# Side-chain requirements of a minibinder against bacterial isopentenyl-diphosphate Delta-isomerase

A surface that mixes lysines and arginines with exposed hydrophobic groups poses a problem of balance, because a partner must cover the nonpolar patches without burying charges unpaired. The site considered here, on bacterial isopentenyl-diphosphate Delta-isomerase, spread this mixture over helices, strands and a loop.

Target sequence: MLETVILVDEKDHPFGTQEKLAAHTIPQRHRAFSVFIFNTQGETLIQRRALGKYHSPGLWANSCCGHPRPGEKVDLAASRRLHEELGFTCPLSPLTTVCYTLKLEKNMWELEYTHVFKGTYEGAIEPNPEEVCEMKWVPPETLRRDVLAHPTHYARWFRLYVLKHFEDIFGSAYLAGSSRI

Starting minibinder: MVEALMRRAGEIAAEEGVEDPDQLKLLLSDLKWAVKDALKDENGRPLPAEEQIRVFEEEVEFLRRFYEDSRAARRVLRRFLRLFREAVRRAQ

This is the structural model for those sequences.
């Protein structure tokens, strides 16, 4: 089945659609979402991508990411994909947006305008084994240190989120009893 | 070729004063990945020299944005790009 993505400019204005793989190889900027799930202790849920994934197999990433379909509102797409990959839904709140360009392996690129959402969840998680081979909860500061120590264990977009957007994504789950920086 | 280039990357990073061990490790990891991505296609076959240079230039452009807050890292990227071009052209 061919997936279709929404082509956007750097300000998220739509101008067309494209087949997903083509958007990553031409490449073309498209709308995306990323979800960060937290528990009540402020730990974030990270997934290890299944070994059969087309790119970045076996690498750690945020809870869920994907692309809205043409005509699909991005928050609804985020909820849909969360359910497909992890077997649950929860209320999702927008956190920020990130516009980025990334080189991936196999001469693929991600040019994305990404809507970042957060959610809180403590219940059962039923990961789809075709998408996810491992899950864990990790404190954000521990995650940041590990990304710096072992960068090749993490997907390149996830390194960007953790190292360049840490406060925007994790700041509310991370009290400034110490420095907010 | 990869090993020789990465030895030089480490030397350049020391010369440019990349002192934070975590930033150094991250930068060298990014450069190694970029070298490997540029030299061979997904089947392990060497790309043509001009394509190797073009692919590596694209990766350096991404890395310049990623390391925009580190003047030392940006100088490493500039010097290493020159070194990579020279190494690829000599290998022809």
């Amino acid at each position: 089945m061919l997936e279709t993505v929404i082509l956007v400019d750097e300000k998220d204005h739509p101008f067309g659609t494209q087949e997903k793989l083509a958007a990553h190889t031409i490449p073309q900027r498209h709308r995306a979402f990323s979800v960060f799930i937290f528990n009540t202790q402020g730990e974030t849920l990270i997934q290890r991508r299944a070994l059969g994934k087309y790119h970045s197999p076996g690498l750690w990433a945020n809870s869920c990411c994907g692309h809205p379909r043409p005509g699909e509102k991005v928050d609804l797409a985020a909820s849909r994909r969360l359910h497909e990959e992890l077997g649950f839904t929860c209320p999702l709140s927008p956190l920020t947006t990130v516009c980025y360009t990334l080189k991936l392996e196999k001469n693929m690129w991600e040019l994305e305008y990404t809507h970042v959402f957060k959610g809180t969840y403590e219940g059962a998680i039923e990961p789809n084994p075709e998408e996810v081979c491992e899950m864990k909860w990790v404190p954000p500061e521990t995650l940041r240190r590990d990304v710096l120590a072992h960068p090749t264990h993490y997907a390149r977009w996830f390194r960007l989120y953790v190292l360049k957007h840490f406060e925007d994504i994790f700041g509310s789950a991370y009290l400034a009893g110490s420095s907010r920086i | 070729m990869v090993e020789a280039l990465m030895r030089r990357a480490g030397e350049i990073a020391a010369e440019e004063g990349v002192e934070d061990p975590d930033q150094l490790k991250l930068l060298l990891s990014d450069l190694k990945w970029a070298v490997k991505d540029a030299l061979k296609d997904e089947n392990g076959r060497p790309l043509p020299a001009e394509e190797q240079i073009r692919v590596f230039e694209e990766e350096v452009e991404f890395l310049r944005r990623f390391y925009e807050d580190s003047r030392a890292a940006r100088r490493v990227l500039r010097r290493f790009l020159r070194l990579f071009r020279e190494a690829v052209r000599r290998a022809q």

All structures and outcomes were computed with a predictive model rather than measured, and real binding may differ. Each mutant was made from the running best and compared with it. The binder had 92 residues, so every residue numbered above 100 belongs to the target.

## The third helix and the preceding loop

The first mutant carried F66Q. Binder F66, in the third helix, lay against target L160, L163 and K164, and its backbone hydrogen-bonded to K164. The mutation was predicted to be deleterious. The binder could no longer be placed reliably, probably because a polar amide covered the leucines poorly.

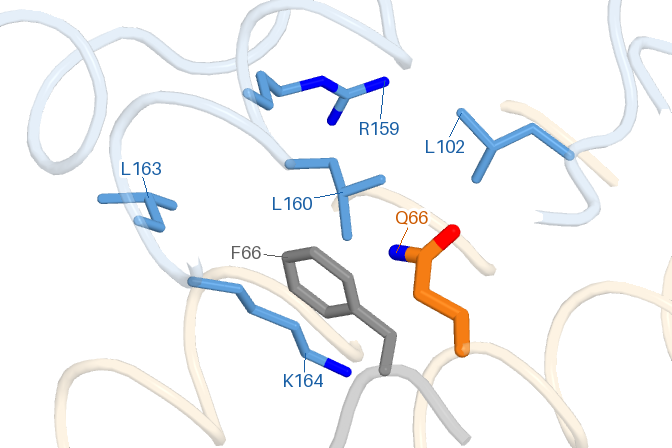
F66Q is shown near target L102, R159, L160, L163 and K164, with the old side chain gray, the new one orange and target residues blue. In every panel, a dashed line is a polar contact in that particular model; only those that persist from model to model count as bonds in the text.

E57R and E59D came together. E57 had no persistent partner, whereas E59 rested on target K103 and formed a salt bridge with R156. The mutant was superior by the score and became the running best. D59 paired with K103, R57 made no lasting contact, and binder F62 lost its packing against R156. The shorter acid may have suited the lysine, although neither mutation was tested alone.

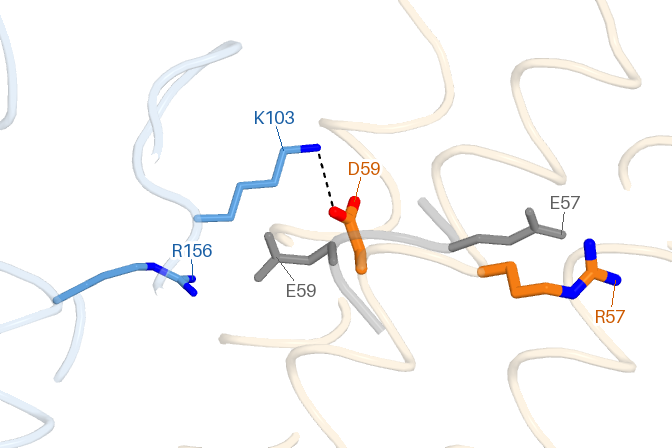
E59D and E57R are shown with target K103 and R156.

E42S replaced a loop glutamate that hydrogen-bonded to target N107. It was inferior by the score. Serine, presumably too short, found no steady partner. Binder W33 and D37 also lost their contacts with K103, while F62 regained R156, suggesting a shift beyond the loop.

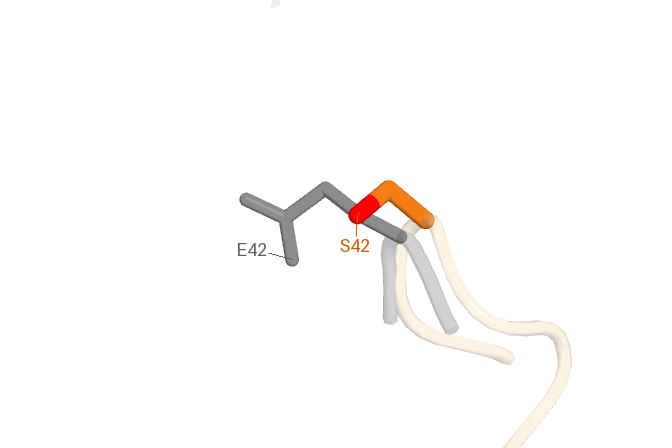
E42S is shown with the old binder laid onto the new pose and no target residue near enough to draw.

## Contacts with the target's helices and basic residues

D22V and D69E altered a second-helix aspartate lying against target L148 and a loop aspartate that grazed K164. The pair was predicted to be strongly deleterious. No dependable model of the complex emerged, so the contacts could not show which mutation was responsible.

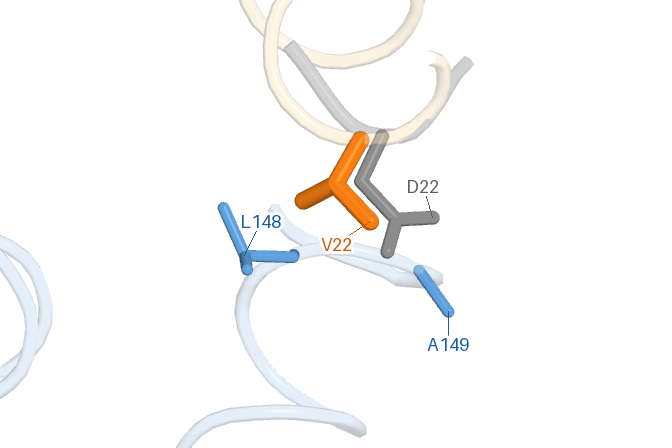
D22V is superimposed on the earlier pose beside target L148 and A149.

L26D put an acid where leucine had nestled against target P151, R159 and L163. The mutant was far inferior by the score, and its placement was uncertain. Despite the nearby arginine, stripping water from a carboxylate in this largely nonpolar spot was probably too costly.

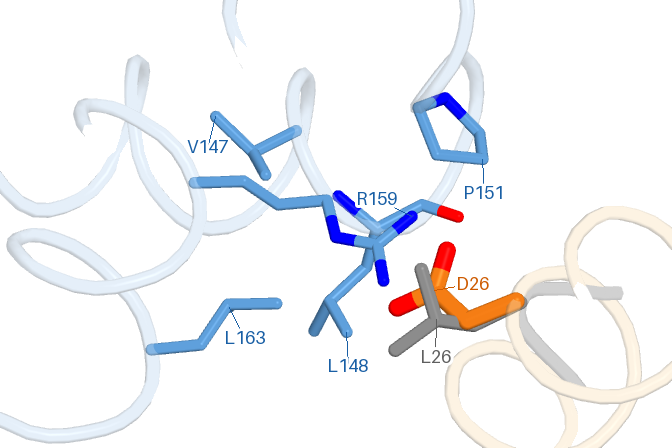
L26D is superimposed on the earlier pose among target V147, L148, P151, R159 and L163.

F66I exchanged the ring that covered target L160 and K164 for a branched aliphatic group. It was predicted to be strongly deleterious and gave no reliable binding mode. Together with F66Q, this suggested that the position needed the size or flat shape of phenylalanine as well as its hydrophobicity.

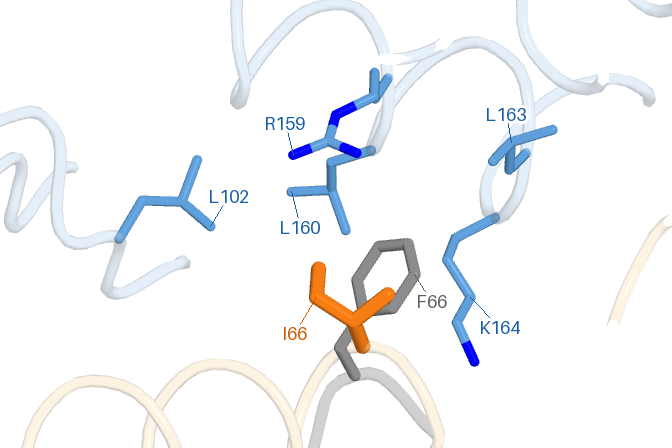
F66I is shown with target L102, R159, L160, L163 and K164.

D59R and D69T replaced the acid paired with target K103 and the one at the edge of K164. This mutant was far inferior by the score, with no well-defined complex. Repulsion between R59 and K103 was a plausible cause, though D69T may have contributed.

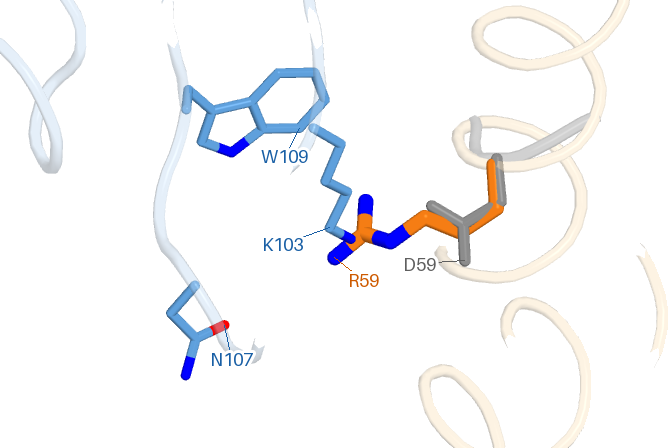
D59R is superimposed on the earlier pose near target K103, N107 and W109.

D30E lengthened the acid that formed salt bridges with target R156 and R159. It was predicted to be deleterious, and the binder's position became doubtful. Since the charge was unchanged, the extra methylene probably misaligned the carboxylate with the arginines.

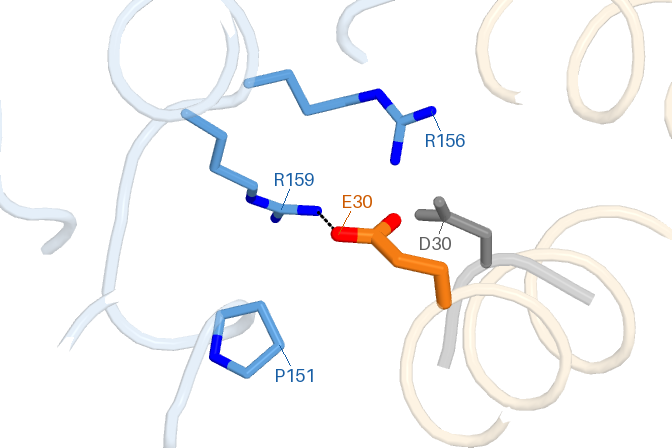
D30E is shown with target P151, R156 and R159.

E42D shortened the hydrogen-bond partner of target N107, while Y67L replaced a tyrosine with no sustained target contact. The combination was far inferior by the score and could not be docked convincingly. Lost reach in the loop or altered packing within the binder could each have been responsible.

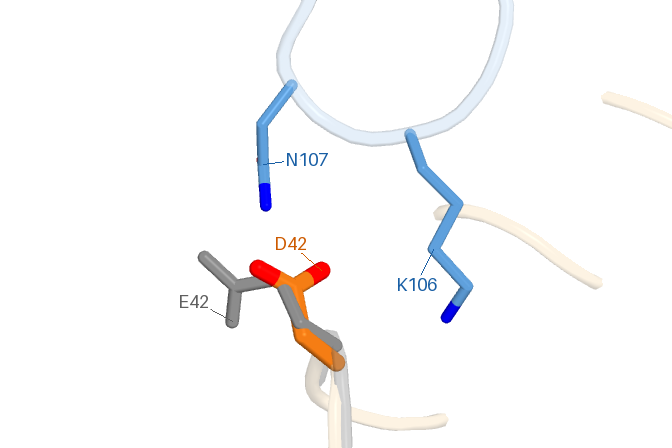
E42D is superimposed on the earlier pose beside target K106 and N107.

L26Y introduced a phenol where leucine met target P151, R159 and L163. It was predicted to be strongly deleterious. No trustworthy arrangement was found, perhaps because the rigid ring exceeded the space available.

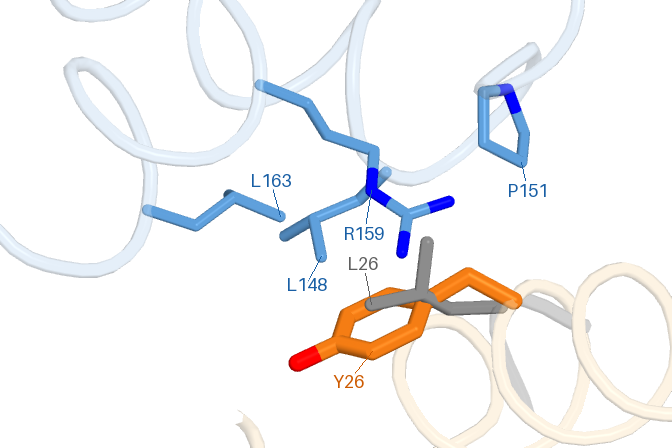
L26Y is superimposed on the earlier pose among target L148, P151, R159 and L163.

## The target's strands and the binder's second helix

F62H changed a third-helix ring that rested on target strand residues T101 and L102. The mutation was predicted to be neutral and was not retained. H62 lay against W109 instead, which suggested that the original packing was replaceable.

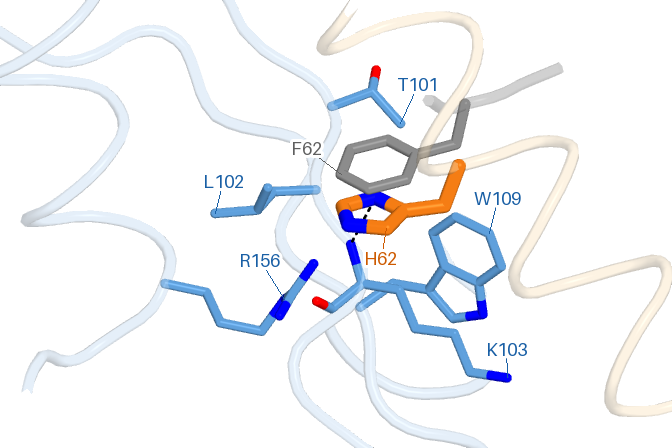
F62H is shown with target T101, L102, K103, W109 and R156.

L26F and F66N altered both the leucine against target P151, R159 and L163 and the ring against L160 and K164. The mutant was far inferior by the score and had no credible placement. Crowding at 26 and lost nonpolar cover at 66 would fit the earlier mutants, but their shares could not be separated.

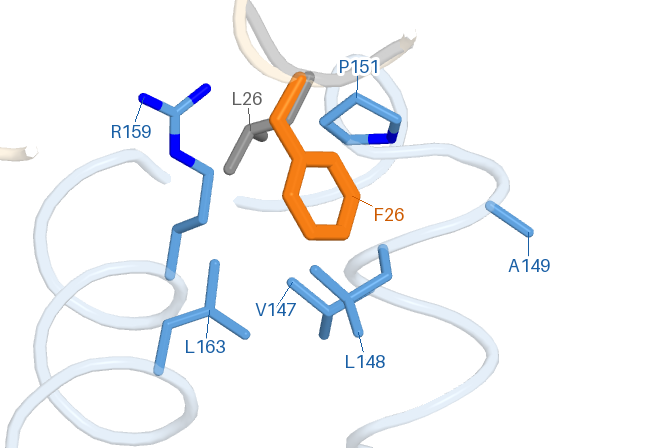
L26F is superimposed on the earlier pose near target V147, L148, A149, P151, R159 and L163.

D30E was next combined with D37Q. D30 had paired with target R156 and R159, and D37 with K103. The combination was predicted to be strongly deleterious, leaving the complex unresolved. The penalty exceeded that of D30E alone, implying a further cost from D37Q, plausibly through loss of its charge.

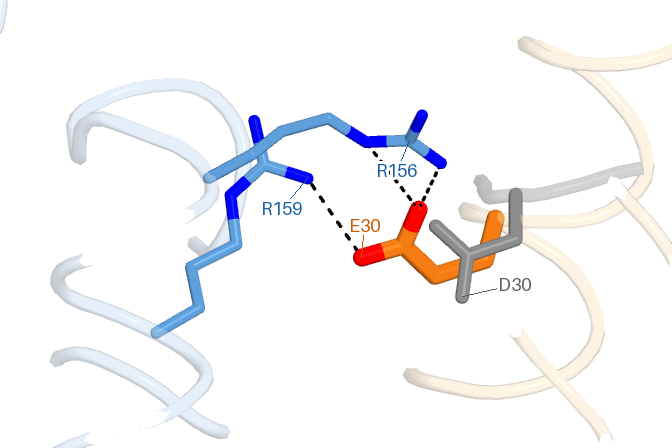
D30E is shown with target R156 and R159.

## The target's C-terminal tail and the flanking acids

Q23L replaced a second-helix glutamine that had no regular contact with the target. It was predicted to be beneficial and joined E57R and E59D in the running best. L23 and binder L26 both met I181, the target's last residue. Binder D20 also gained a hydrogen bond to S179, and D69 a salt bridge with K164. The leucine probably extended a nonpolar surface on which the tail could settle.

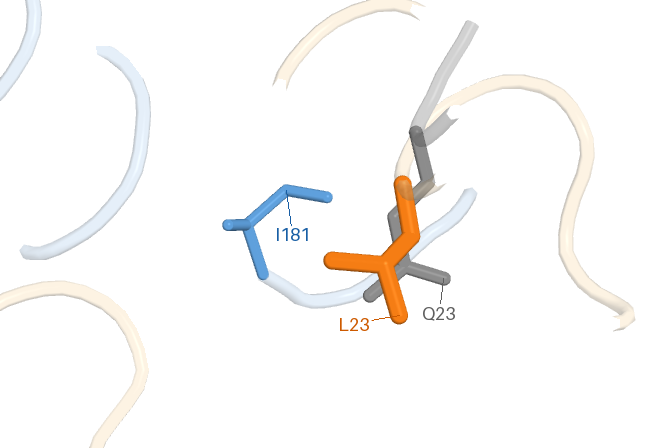
Q23L is shown with target I181.

D22I removed an aspartate that now touched target L148 and S179 and hydrogen-bonded to the latter. The mutant was far inferior by the score, and its orientation was uncertain. Like the earlier valine, isoleucine was nonpolar and beta-branched, so the position may have needed a small polar group that suited the start of a helix.

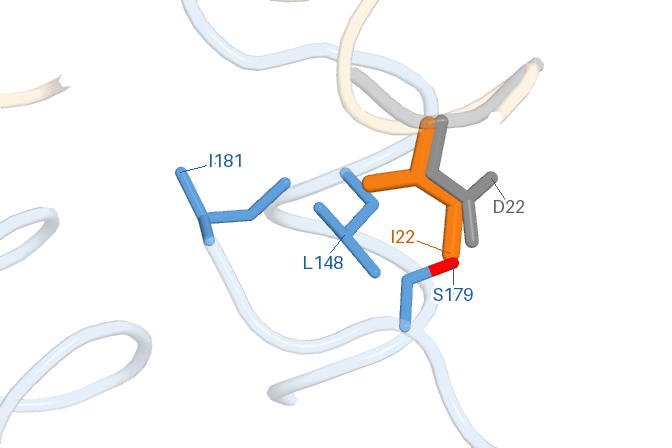
D22I is superimposed on the earlier pose beside target L148, S179 and I181.

D59E and D69P changed the acids paired with target K103 and K164, respectively. They were predicted to be strongly deleterious, and no reliable complex was obtained. Proline removed a charge and may have distorted the loop, while D59E reversed part of an earlier gain, so either could have mattered.

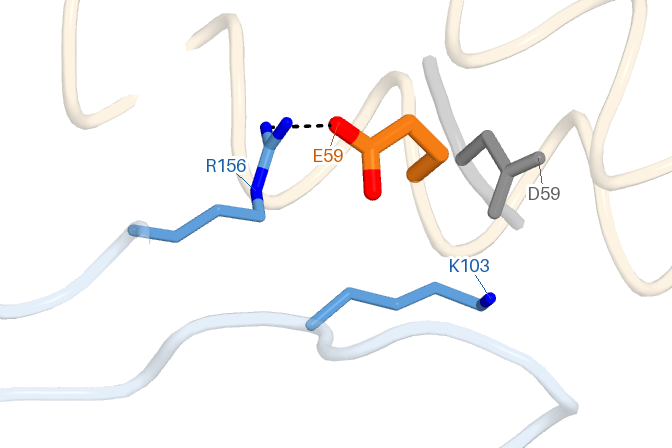
D59E is shown with target K103 and R156.

## Nonpolar positions on the two binding helices

L26H replaced the leucine that by now lay against target P151 and I181. It was far inferior by the score and yielded no convincing pose. As acidic and aromatic replacements had also fared poorly, the site appeared to prefer an aliphatic side chain of moderate size.

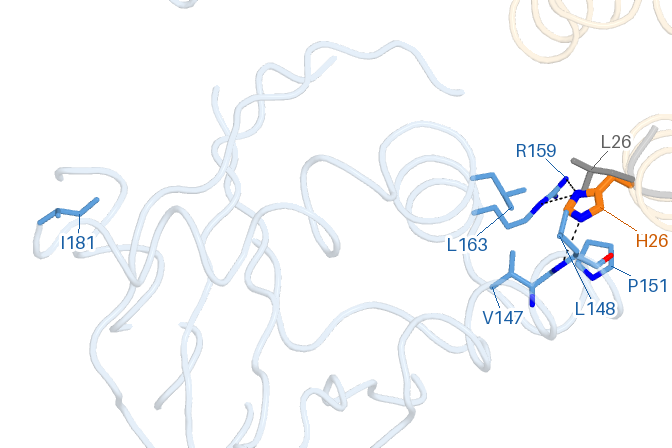
L26H is shown with target V147, L148, P151, R159, L163 and I181.

F62G deleted a ring that at this stage contacted target T101, K103 and W109. The mutation was predicted to be strongly beneficial and was carried forward. G62 only brushed K103 and W109, but binder W33 gained packing against L104, and D37 met E105 and hydrogen-bonded to the backbone of K106. Target K103 lost its salt bridge with binder E58 and its packing against D59. Although glycine usually destabilizes helices, removing the ring may have let the target's strand and loop fit more closely against the second helix.

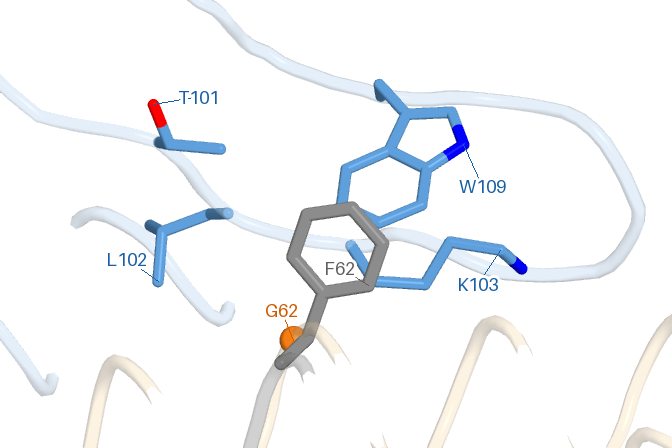
F62G is shown with target T101, L102, K103 and W109.

## The interface as a whole

The best design combined Q23L, E57R, E59D and F62G. It was far superior to the start by the score, and its interface was predicted with confidence.

Its sequence: MVEALMRRAGEIAAEEGVEDPDLLKLLLSDLKWAVKDALKDENGRPLPAEEQIRVFREDVEGLRRFYEDSRAARRVLRRFLRLFREAVRRAQ

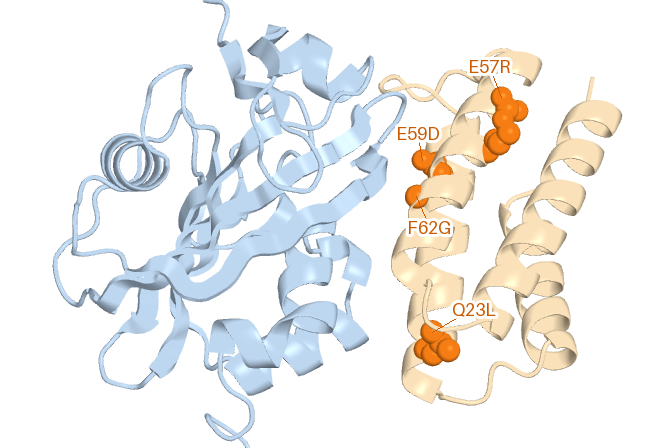
The final complex is shown with the target pale blue, the binder pale orange and the side chains that differ from the start as orange spheres.

The predictions favored a binder that met this target's basic residues with short acids: D30 against R156 and R159, D37 against K106, D59 against K103 and D69 against K164. They favored closely fitted nonpolar groups alongside these, with leucine at 26 on P151 and phenylalanine at 66 on L160 and K164. W33 lay on L104 and R156 but was never varied. Aspartate at 22, leucine at 23 and glutamate at 42 were also preferred, although the contacts of the last two did not persist in the final model.

The predictions disfavored charge or rings at 26, polar or branched replacements at 66, beta-branched hydrophobes at 22 and a longer acid at 30. Paired mutations argued less directly against removing the acids at 37, 59 and 69. At 62, opposite the target's strands, the predictions favored leaving room over filling it with a ring.